User: The target is 8-oxo-dGTP diphosphatase from Gammaproteobacteria: MSILKEIHVAVGVVKRNDTFFICKRSKEQHQGGLWEFPGGKVEPGESVFEALSRELSEEIGIQVHSSTPFMVIQHRYSDKNVRLDVHLVEDFEGEPLGAEGQECTWVSNEKLDEYDFPKANEEILKKLLKC
The starting design is an 87-residue minibinder: GVDELSPAERAELRAFLERILKELGGDPESEAFQNYESYMRDDKEEMAFYKELIALAKKGELTLENVAALFRKYPDMREYILEILAQ

A model of the two together, with the target as the first chain:
């Protein structure tokens, strides 16, 4: 039985009119200057949807009504295990913006590859570009 | 103190550190390290520990003495890693 720390992250692929909402990491964070899909850690007792609802409200100012499982990414390290639950978010209210002061933009599917993302997100991009 | 570990425990610690260093690519600029770091955005001390550990390994200075010093600087990492090894 493993006692390794578990990192569980909910990732929101916010979509509208064939575009995706992405945000830029601040230079103060590790890997600053790279783009990412909004989201955050799933807290004890939260579902993935509940975590996304909370995180997307805080980070980009929207009210999420539903989300659809899109993919799961897992990585195992000697010191911890990581699980990303990636959901498609199409059913929301409000206009997304960088509510924490971060730079954000809508990007079309065809232009996703023009933005620099962390390597860890490459599988997400590959799946989006195939659609 | 890591100096208080038995010879067997020191061997386990060395093996663990070598494994995680390999998994992290042995270089903070590597894709492996950047991938790991992307999951750890709120764990600044943990990332600093691993960056210093890599620096020691790159200099060929990954000795028990230097690891002990690093654990004194990052006591939460010492506790965490020793807990992993203790199972």
């Amino acid at each position: 039985m493993s006692i390794l720390k578990e990192i569980h992250v909910a990732v929101g692929v916010v979509k509208r009119n064939d575009t995706f909402f992405i945000c830029k990491r601040s230079k103060e964070q590790h890997q600053g200057g790279l783009w990412e899909f909004p989201g955050g850690k799933v807290e004890p007792g939260e579902s993935v949807f509940e975590a996304l609802s909370r995180e997307l409200s805080e980070e980009i100012g929207i009210q999420v009504h539903s989300s659809t499982p899109f993919m799961v990414i897992q990585h195992r390290y000697s010191d911890k295990n990581v699980r990303l639950d990636v959901h498609l978010v199409e059913d929301f209210e409000g206009e997304p913006l960088g509510a924490e002061g971060q730079e954000c933009t809508w990007v079309s599917n065809e232009k996703l590859d023009e933005y620099d993302f962390p390597k860890a997100n490459e599988e997400i991009l590959k799946k989006l570009l195939k659609c | 103190g890591v100096d208080e570990l038995s010879p067997a425990e020191r061997a386990e610690l060395r093996a663990f550190l070598e494994r995680i260093l390999k998994e992290l690519g042995g270089d903070p600029e590597s894709e492996a390290f950047q991938n790991y770091e992307s999951y750890m955005r709120d764990d600044k001390e943990e990332m600093a520990f691993y960056k210093e550990l890599i620096a020691l390994a790159k200099k060929g200075e990954l000795t028990l003495e230097n690891v002990a010093a690093l654990f004194r600087k990052y006591p939460d990492m010492r506790e965490y890693i020793l807990e992993i090894l203790a199972q």
Where does it sit on the target?

Advisor: Its second helix lies between target H30 and Q31 and target Y77, with binder Y39 against target H75, V82, L84 and A120. Helices 1, 3 and 5 gather around the target's Y77 to K80 loop, and the latter two also reach target K5. All structures and outcomes here come from prediction rather than experiment.

User: Binder E37, in helix 2, rests against target H30. Which is predicted to bind more tightly, the E37->D mutant or its parent, the best design so far?

Advisor: Neither; they look equivalent, so the parent stays. D37 hydrogen bonds to target H30 and touches Q31, while binder N35 loses its packing against target A120. The gains and the loss may cancel.

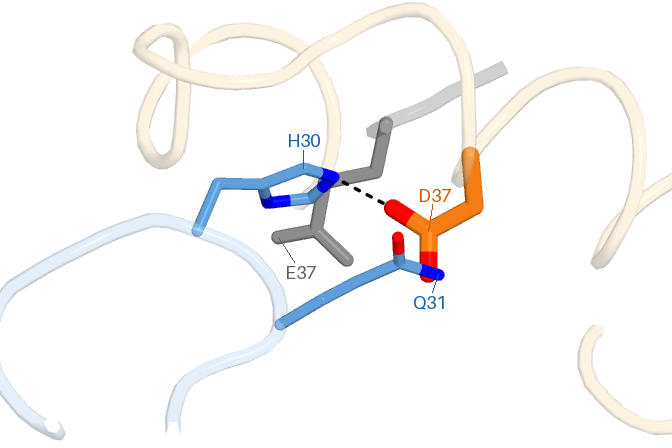
Binder E37->D, with the old side chain in gray, the new one in orange, and target H30 and Q31 in blue. In every panel, a dashed line is a polar contact in that particular model; some don't hold up in repeat predictions, and the text doesn't count them.

User: Binder E23, in helix 1, touches target Y77 and hydrogen bonds to S78. Binder Y36, in helix 2, touches target Y77 and hydrogen bonds to D79 and K80. Does E23->D/Y36->F gain or lose affinity?

Advisor: It gains predicted affinity and becomes the parent. D23 keeps the bonds to target S78, and binder L24 now reaches Y77. F36 gives up the hydroxyl's bonds but still lies against target Y77 and K80. The smaller side chains may fit this loop better, though this mutant cannot separate their effects.

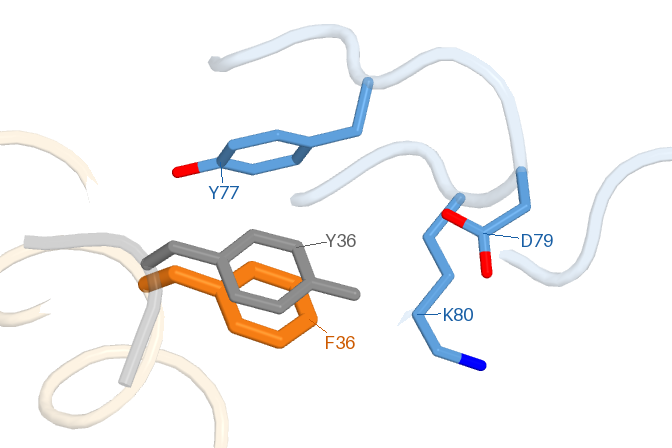
Binder Y36->F beside target Y77, D79 and K80.

User: Binder E46, in helix 3, forms salt bridges with target K5 and K80. Binder Y80, in helix 5, lies against target K5 and D79 and bonds to their backbones. Is E46->A/Y80->E affinity-enhancing, affinity-reducing or neutral?

Advisor: Strongly affinity-reducing in the prediction. No reliable bound arrangement emerges, so any reason is an inference: alanine cannot pair with the lysines, and the new glutamate may repel target D79.

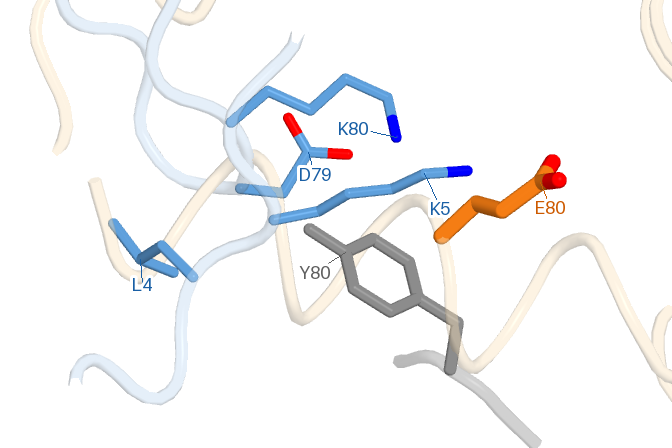
Binder Y80->E, laid onto the earlier design's pose, with target L4, K5, D79 and K80.

User: What happens to affinity when that same tyrosine, beside target K5 and D79, is replaced alone in Y80->Q?

Advisor: Predicted affinity rises, and this mutant is the new parent. Binder Q80 trades the ring's contacts for a hydrogen bond to target K80. Binder Y50 also bonds to that lysine, and binder D43 pairs with target K5. A slim, neutral, polar side chain seems to suit this charged patch.

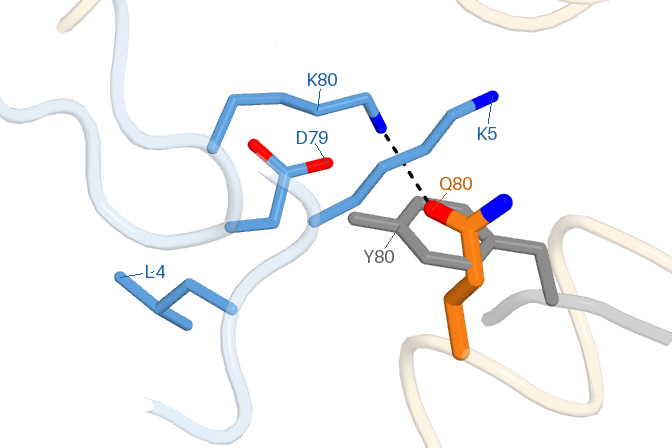
Binder Y80->Q among target L4, K5, D79 and K80.

User: Binder D23 bonds to the backbone and side chain of target S78, and binder E31, in helix 2, touches target K119. Which binds more tightly, D23->L/E31->Q or the parent?

Advisor: The parent, by a wide predicted margin. The mutant cannot be placed with confidence. Leucine's side chain cannot hydrogen bond to target S78, which is a plausible cause, but removing the charge near K119 may also matter.

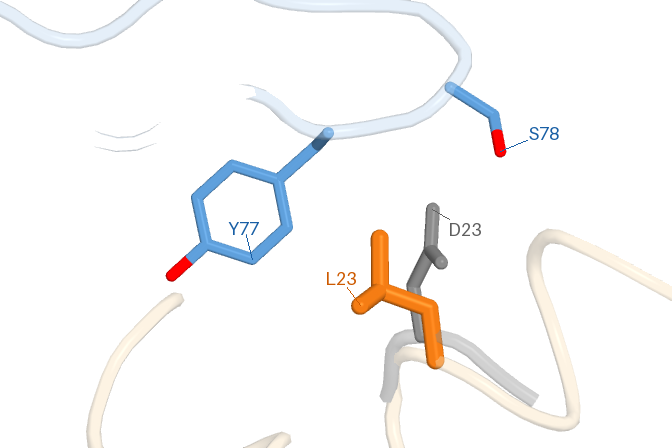
Binder D23->L, overlaid on the earlier design's pose, with target Y77 and S78.

User: Binder F36 lies against target Y77 and K80. Does restoring its hydroxyl with F36->Y gain or lose affinity?

Advisor: It loses predicted affinity, so F36 stays. The hydrogen bonds to target D79 and K80 return, but binder D43 and E46 lose their salt bridges to target K5, and E46 sits near the like charge of D79. The hydroxyl's bonds apparently cost more in the surrounding network than they supply.

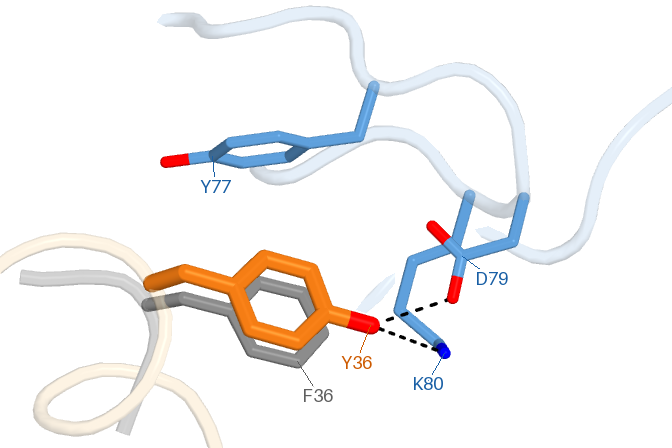
Binder F36->Y with target Y77, D79 and K80.

User: How would you categorise D23->N, at the binder aspartate that touches target Y77 and bonds to S78?

Advisor: As sharply reducing predicted affinity, with no dependable pose to inspect. Asparagine is nearly the same size as aspartate, which suggests that the carboxylate itself matters, perhaps as an acceptor for the backbone NH and hydroxyl of target S78.

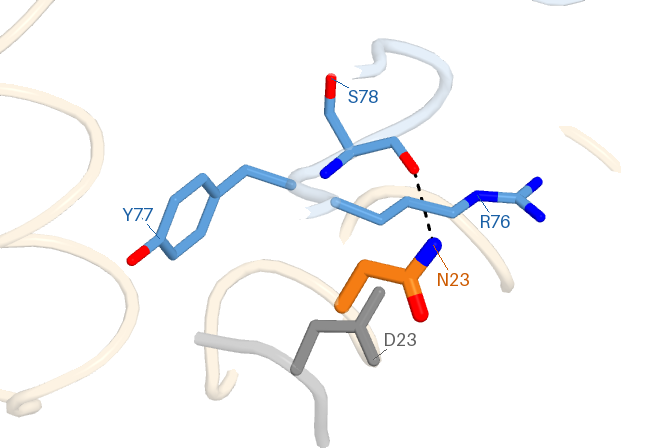
Binder D23->N near target R76, Y77 and S78.

User: Binder R41, in the loop after helix 2, lies against target V9 and G40. What happens with D23->T/R41->H, which also replaces the partner of target S78?

Advisor: Computed affinity falls steeply, and the binder's placement becomes uncertain. Losing the carboxylate could be enough, as with asparagine, so the effect of the histidine remains unknown.

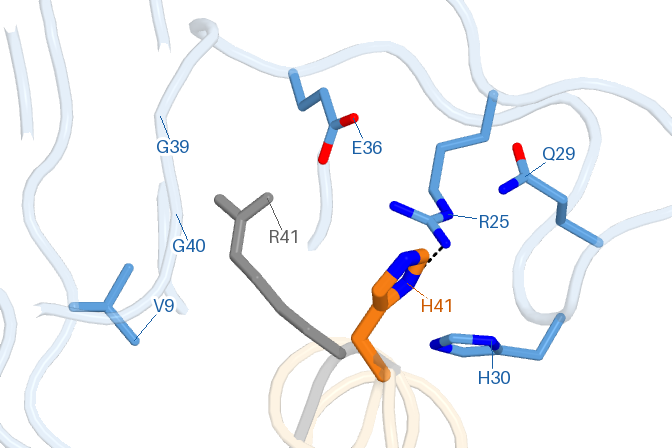
Binder R41->H with target V9, R25, Q29, H30, E36, G39 and G40.

User: Binder E37 still leans on target H30. Which is the tighter binder, E37->F or the parent?

Advisor: The parent is predicted to be much tighter. F37 also touches target H30, but binder Y39 loses its bond to target H75 and its contact with Y77, and binder R41 leaves target V9. The bulky ring may shift helix 2, although the contacts do not fully explain so large a loss.

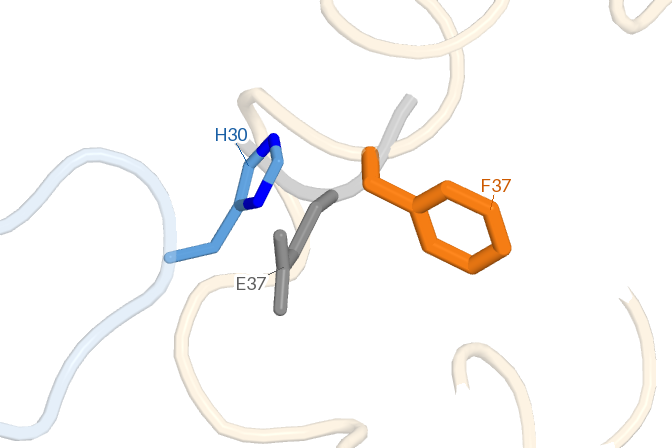
Binder E37->F next to target H30.

User: Binder N35, in helix 2, touches target A120 and bonds to its backbone. Does N35->L gain or lose affinity?

Advisor: Neither; modelled affinity is about the same, and the parent is kept. L35 touches target K119, and binder S38 takes over the bond to A120, which may compensate. Binder Y39 loses its bond to target H75 here too, so that bond alone seems not to be decisive.

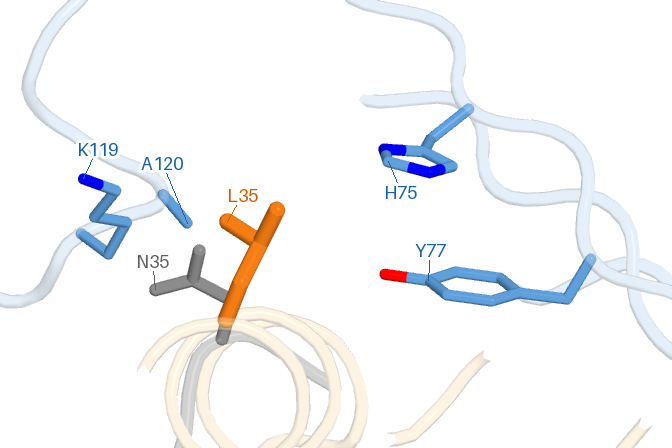
Binder N35->L with target H75, Y77, K119 and A120.

User: Binder Q34, in helix 2, bonds through its backbone to target Q31. Is Q34->K enhancing, reducing or neutral?

Advisor: Neutral for predicted affinity, and it is not carried forward. The bond survives, presumably because lysine offers the same backbone. Binder M47 gains a contact with target H30, while binder E31 and D43 lose theirs with target K119 and K5.

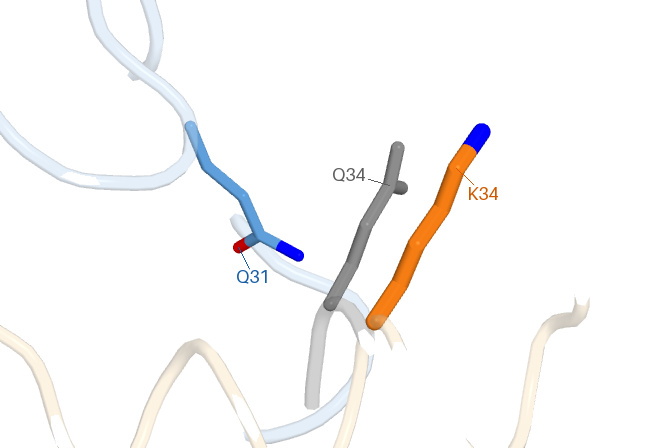
Binder Q34->K beside target Q31.

User: Binder I20, in helix 1, touches target D79, and binder E46 pairs with target K5 and K80. What does I20->H/E46->W do to affinity?

Advisor: Predicted affinity drops sharply, and no trustworthy complex emerges. As in the earlier mutant lacking E46, lost pairing with the lysines is a likely cause, but neither mutant changes that position alone.

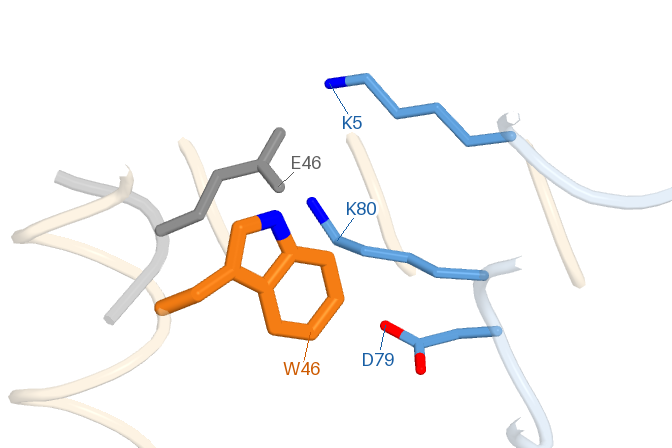
Binder E46->W with target K5, D79 and K80.

User: Binder S38, in helix 2, only grazes target Q31, P118 and A120. Binder E83, in helix 5, rests on target I3. Which binds more tightly, S38->T/E83->R or the parent?

Advisor: The mutant is predicted to, and it becomes the parent. T38 hydrogen bonds to target H30 and Q31 and sits against A120, and binder Q34 gains contacts with H30. R83 hardly reaches target I3. Threonine's extra methyl may settle its hydroxyl in a useful position, but the charge reversal at 83 could contribute too.

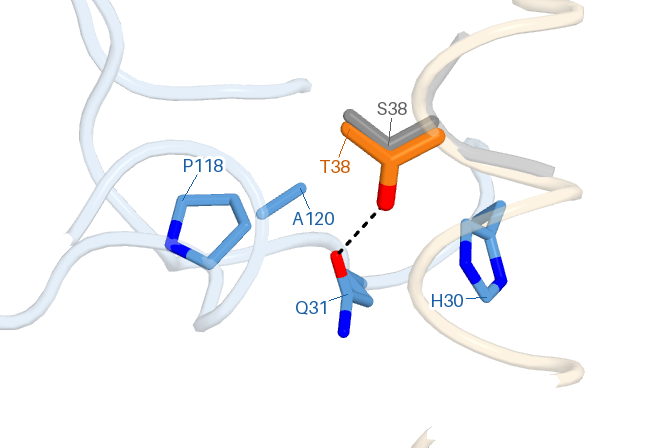
Binder S38->T among target H30, Q31, P118 and A120.

User: Binder E37 now hydrogen bonds to target H30, and binder Y50, in helix 3, to target D79 and K80. Does E37->D/Y50->F gain or lose affinity?

Advisor: It loses a great deal of predicted affinity, leaving no reliable pose. E37->D alone is neutral in the starting design, which points toward the missing hydroxyl of Y50. The parent has since changed around target H30, however, so that reading is tentative.

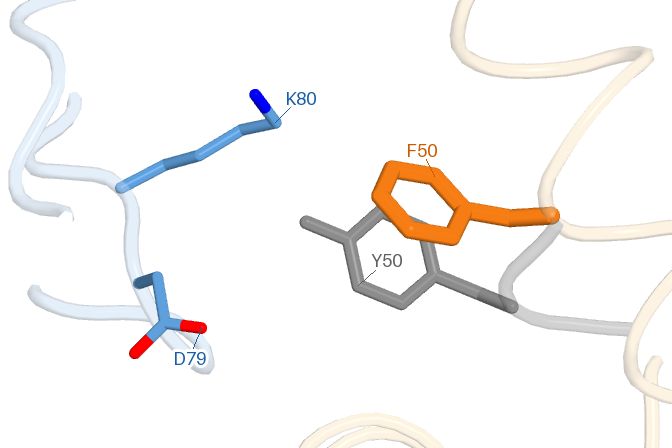
Binder Y50->F beside target D79 and K80.

User: Binder Q80 touches target K5 and bonds to target K80. Which category does Q80->L fall into?

Advisor: It is expected to be strongly affinity-reducing. Leucine merely brushes target D79, and binder Q34 loses its packing against target H30. Since leucine and glutamine are similar in size, the polar amide is probably what this site favors.

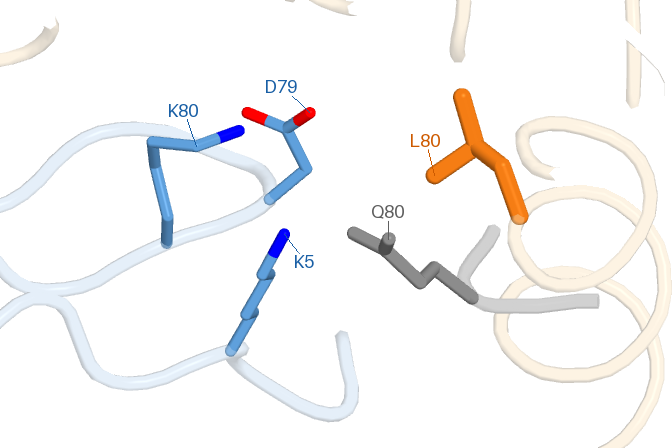
Binder Q80->L with target K5, D79 and K80.

User: With binder I20 against target D79, and binder Q80 against target K5 and K80, what happens on introducing I20->L/Q80->W?

Advisor: Modelled affinity falls a long way. L20 touches target S78 and D79, while W80 covers target L4 and K5 and bonds to the D79 backbone. The bond to target K80 is gone, as is that from binder T38 to target H30. Added bulk seems a poor replacement for them, though either substitution could be responsible.

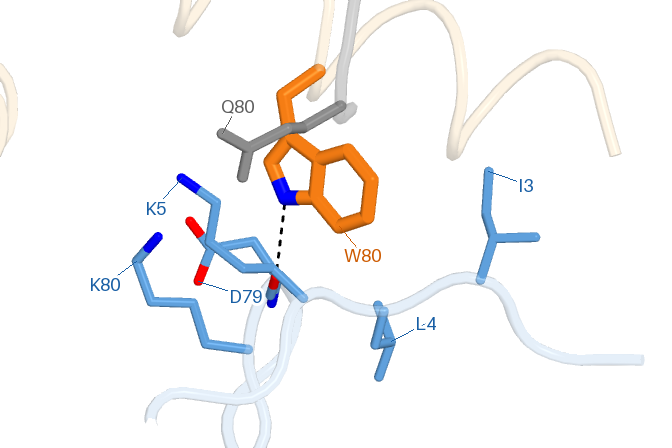
Binder Q80->W with target I3, L4, K5, D79 and K80.

User: Binder F36 contacts target Y77 and K80, and binder R83 skims target I3. Is F36->L/R83->Q a gain or a loss?

Advisor: A large predicted loss. L36 keeps target Y77 but not K80, and Q83 still only skims I3. Binder Q34 and T38 lose hydrogen bonds to target H30. The phenyl ring may help seat helix 2, but its role cannot be separated from that of the charge at 83.

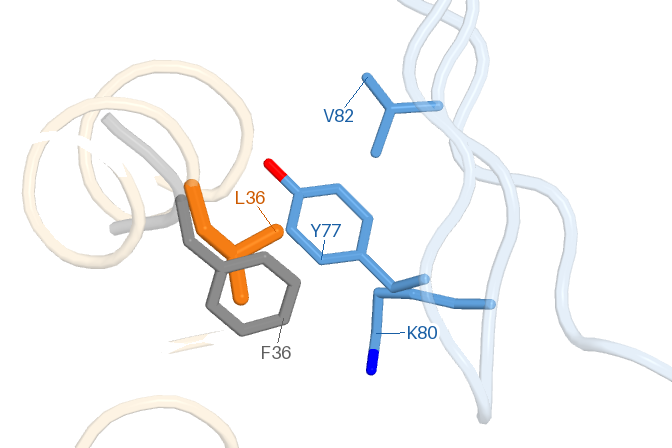
Binder F36->L near target Y77, K80 and V82.

User: Which design comes out best overall?

Advisor: The one carrying E23->D/Y36->F/S38->T/Y80->Q/E83->R: GVDELSPAERAELRAFLERILKDLGGDPESEAFQNFETYMRDDKEEMAFYKELIALAKKGELTLENVAALFRKYPDMREQILRILAQ
It is predicted to bind far better than the starting design, and its interface is modelled with confidence.

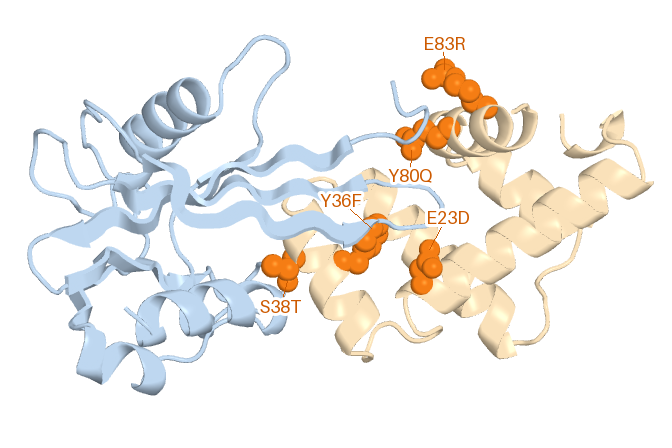
The whole final complex, with the target pale blue, the binder pale orange, and side chains that differ from the start as orange spheres.

User: What does this target want from a binder?

Advisor: The predictions favor a close chemical match to the target's Y77 to K80 loop. Single substitutions give the clearest evidence: a carboxylate at binder 23 for target S78, phenylalanine over tyrosine at binder 36 against target Y77 and K80, and glutamine at binder 80 to bond with that lysine.

Paired substitutions suggest, less firmly, keeping binder E46 for target K5 and K80, the hydroxyl of binder Y50 for target D79 and K80, and binder T38 for target H30 and Q31, along with its companion R83. Binder Y39 fills the patch at target H75, V82, L84 and A120, though no mutant tests it. Binder positions 34 and 35 tolerate lysine and leucine respectively.

The predictions argue against removing the charge at binder 23, putting a bulky ring at 37, or using a hydrophobic or large aromatic side chain at 80. They also caution against adding hydrogen bonds at the expense of neighboring salt bridges.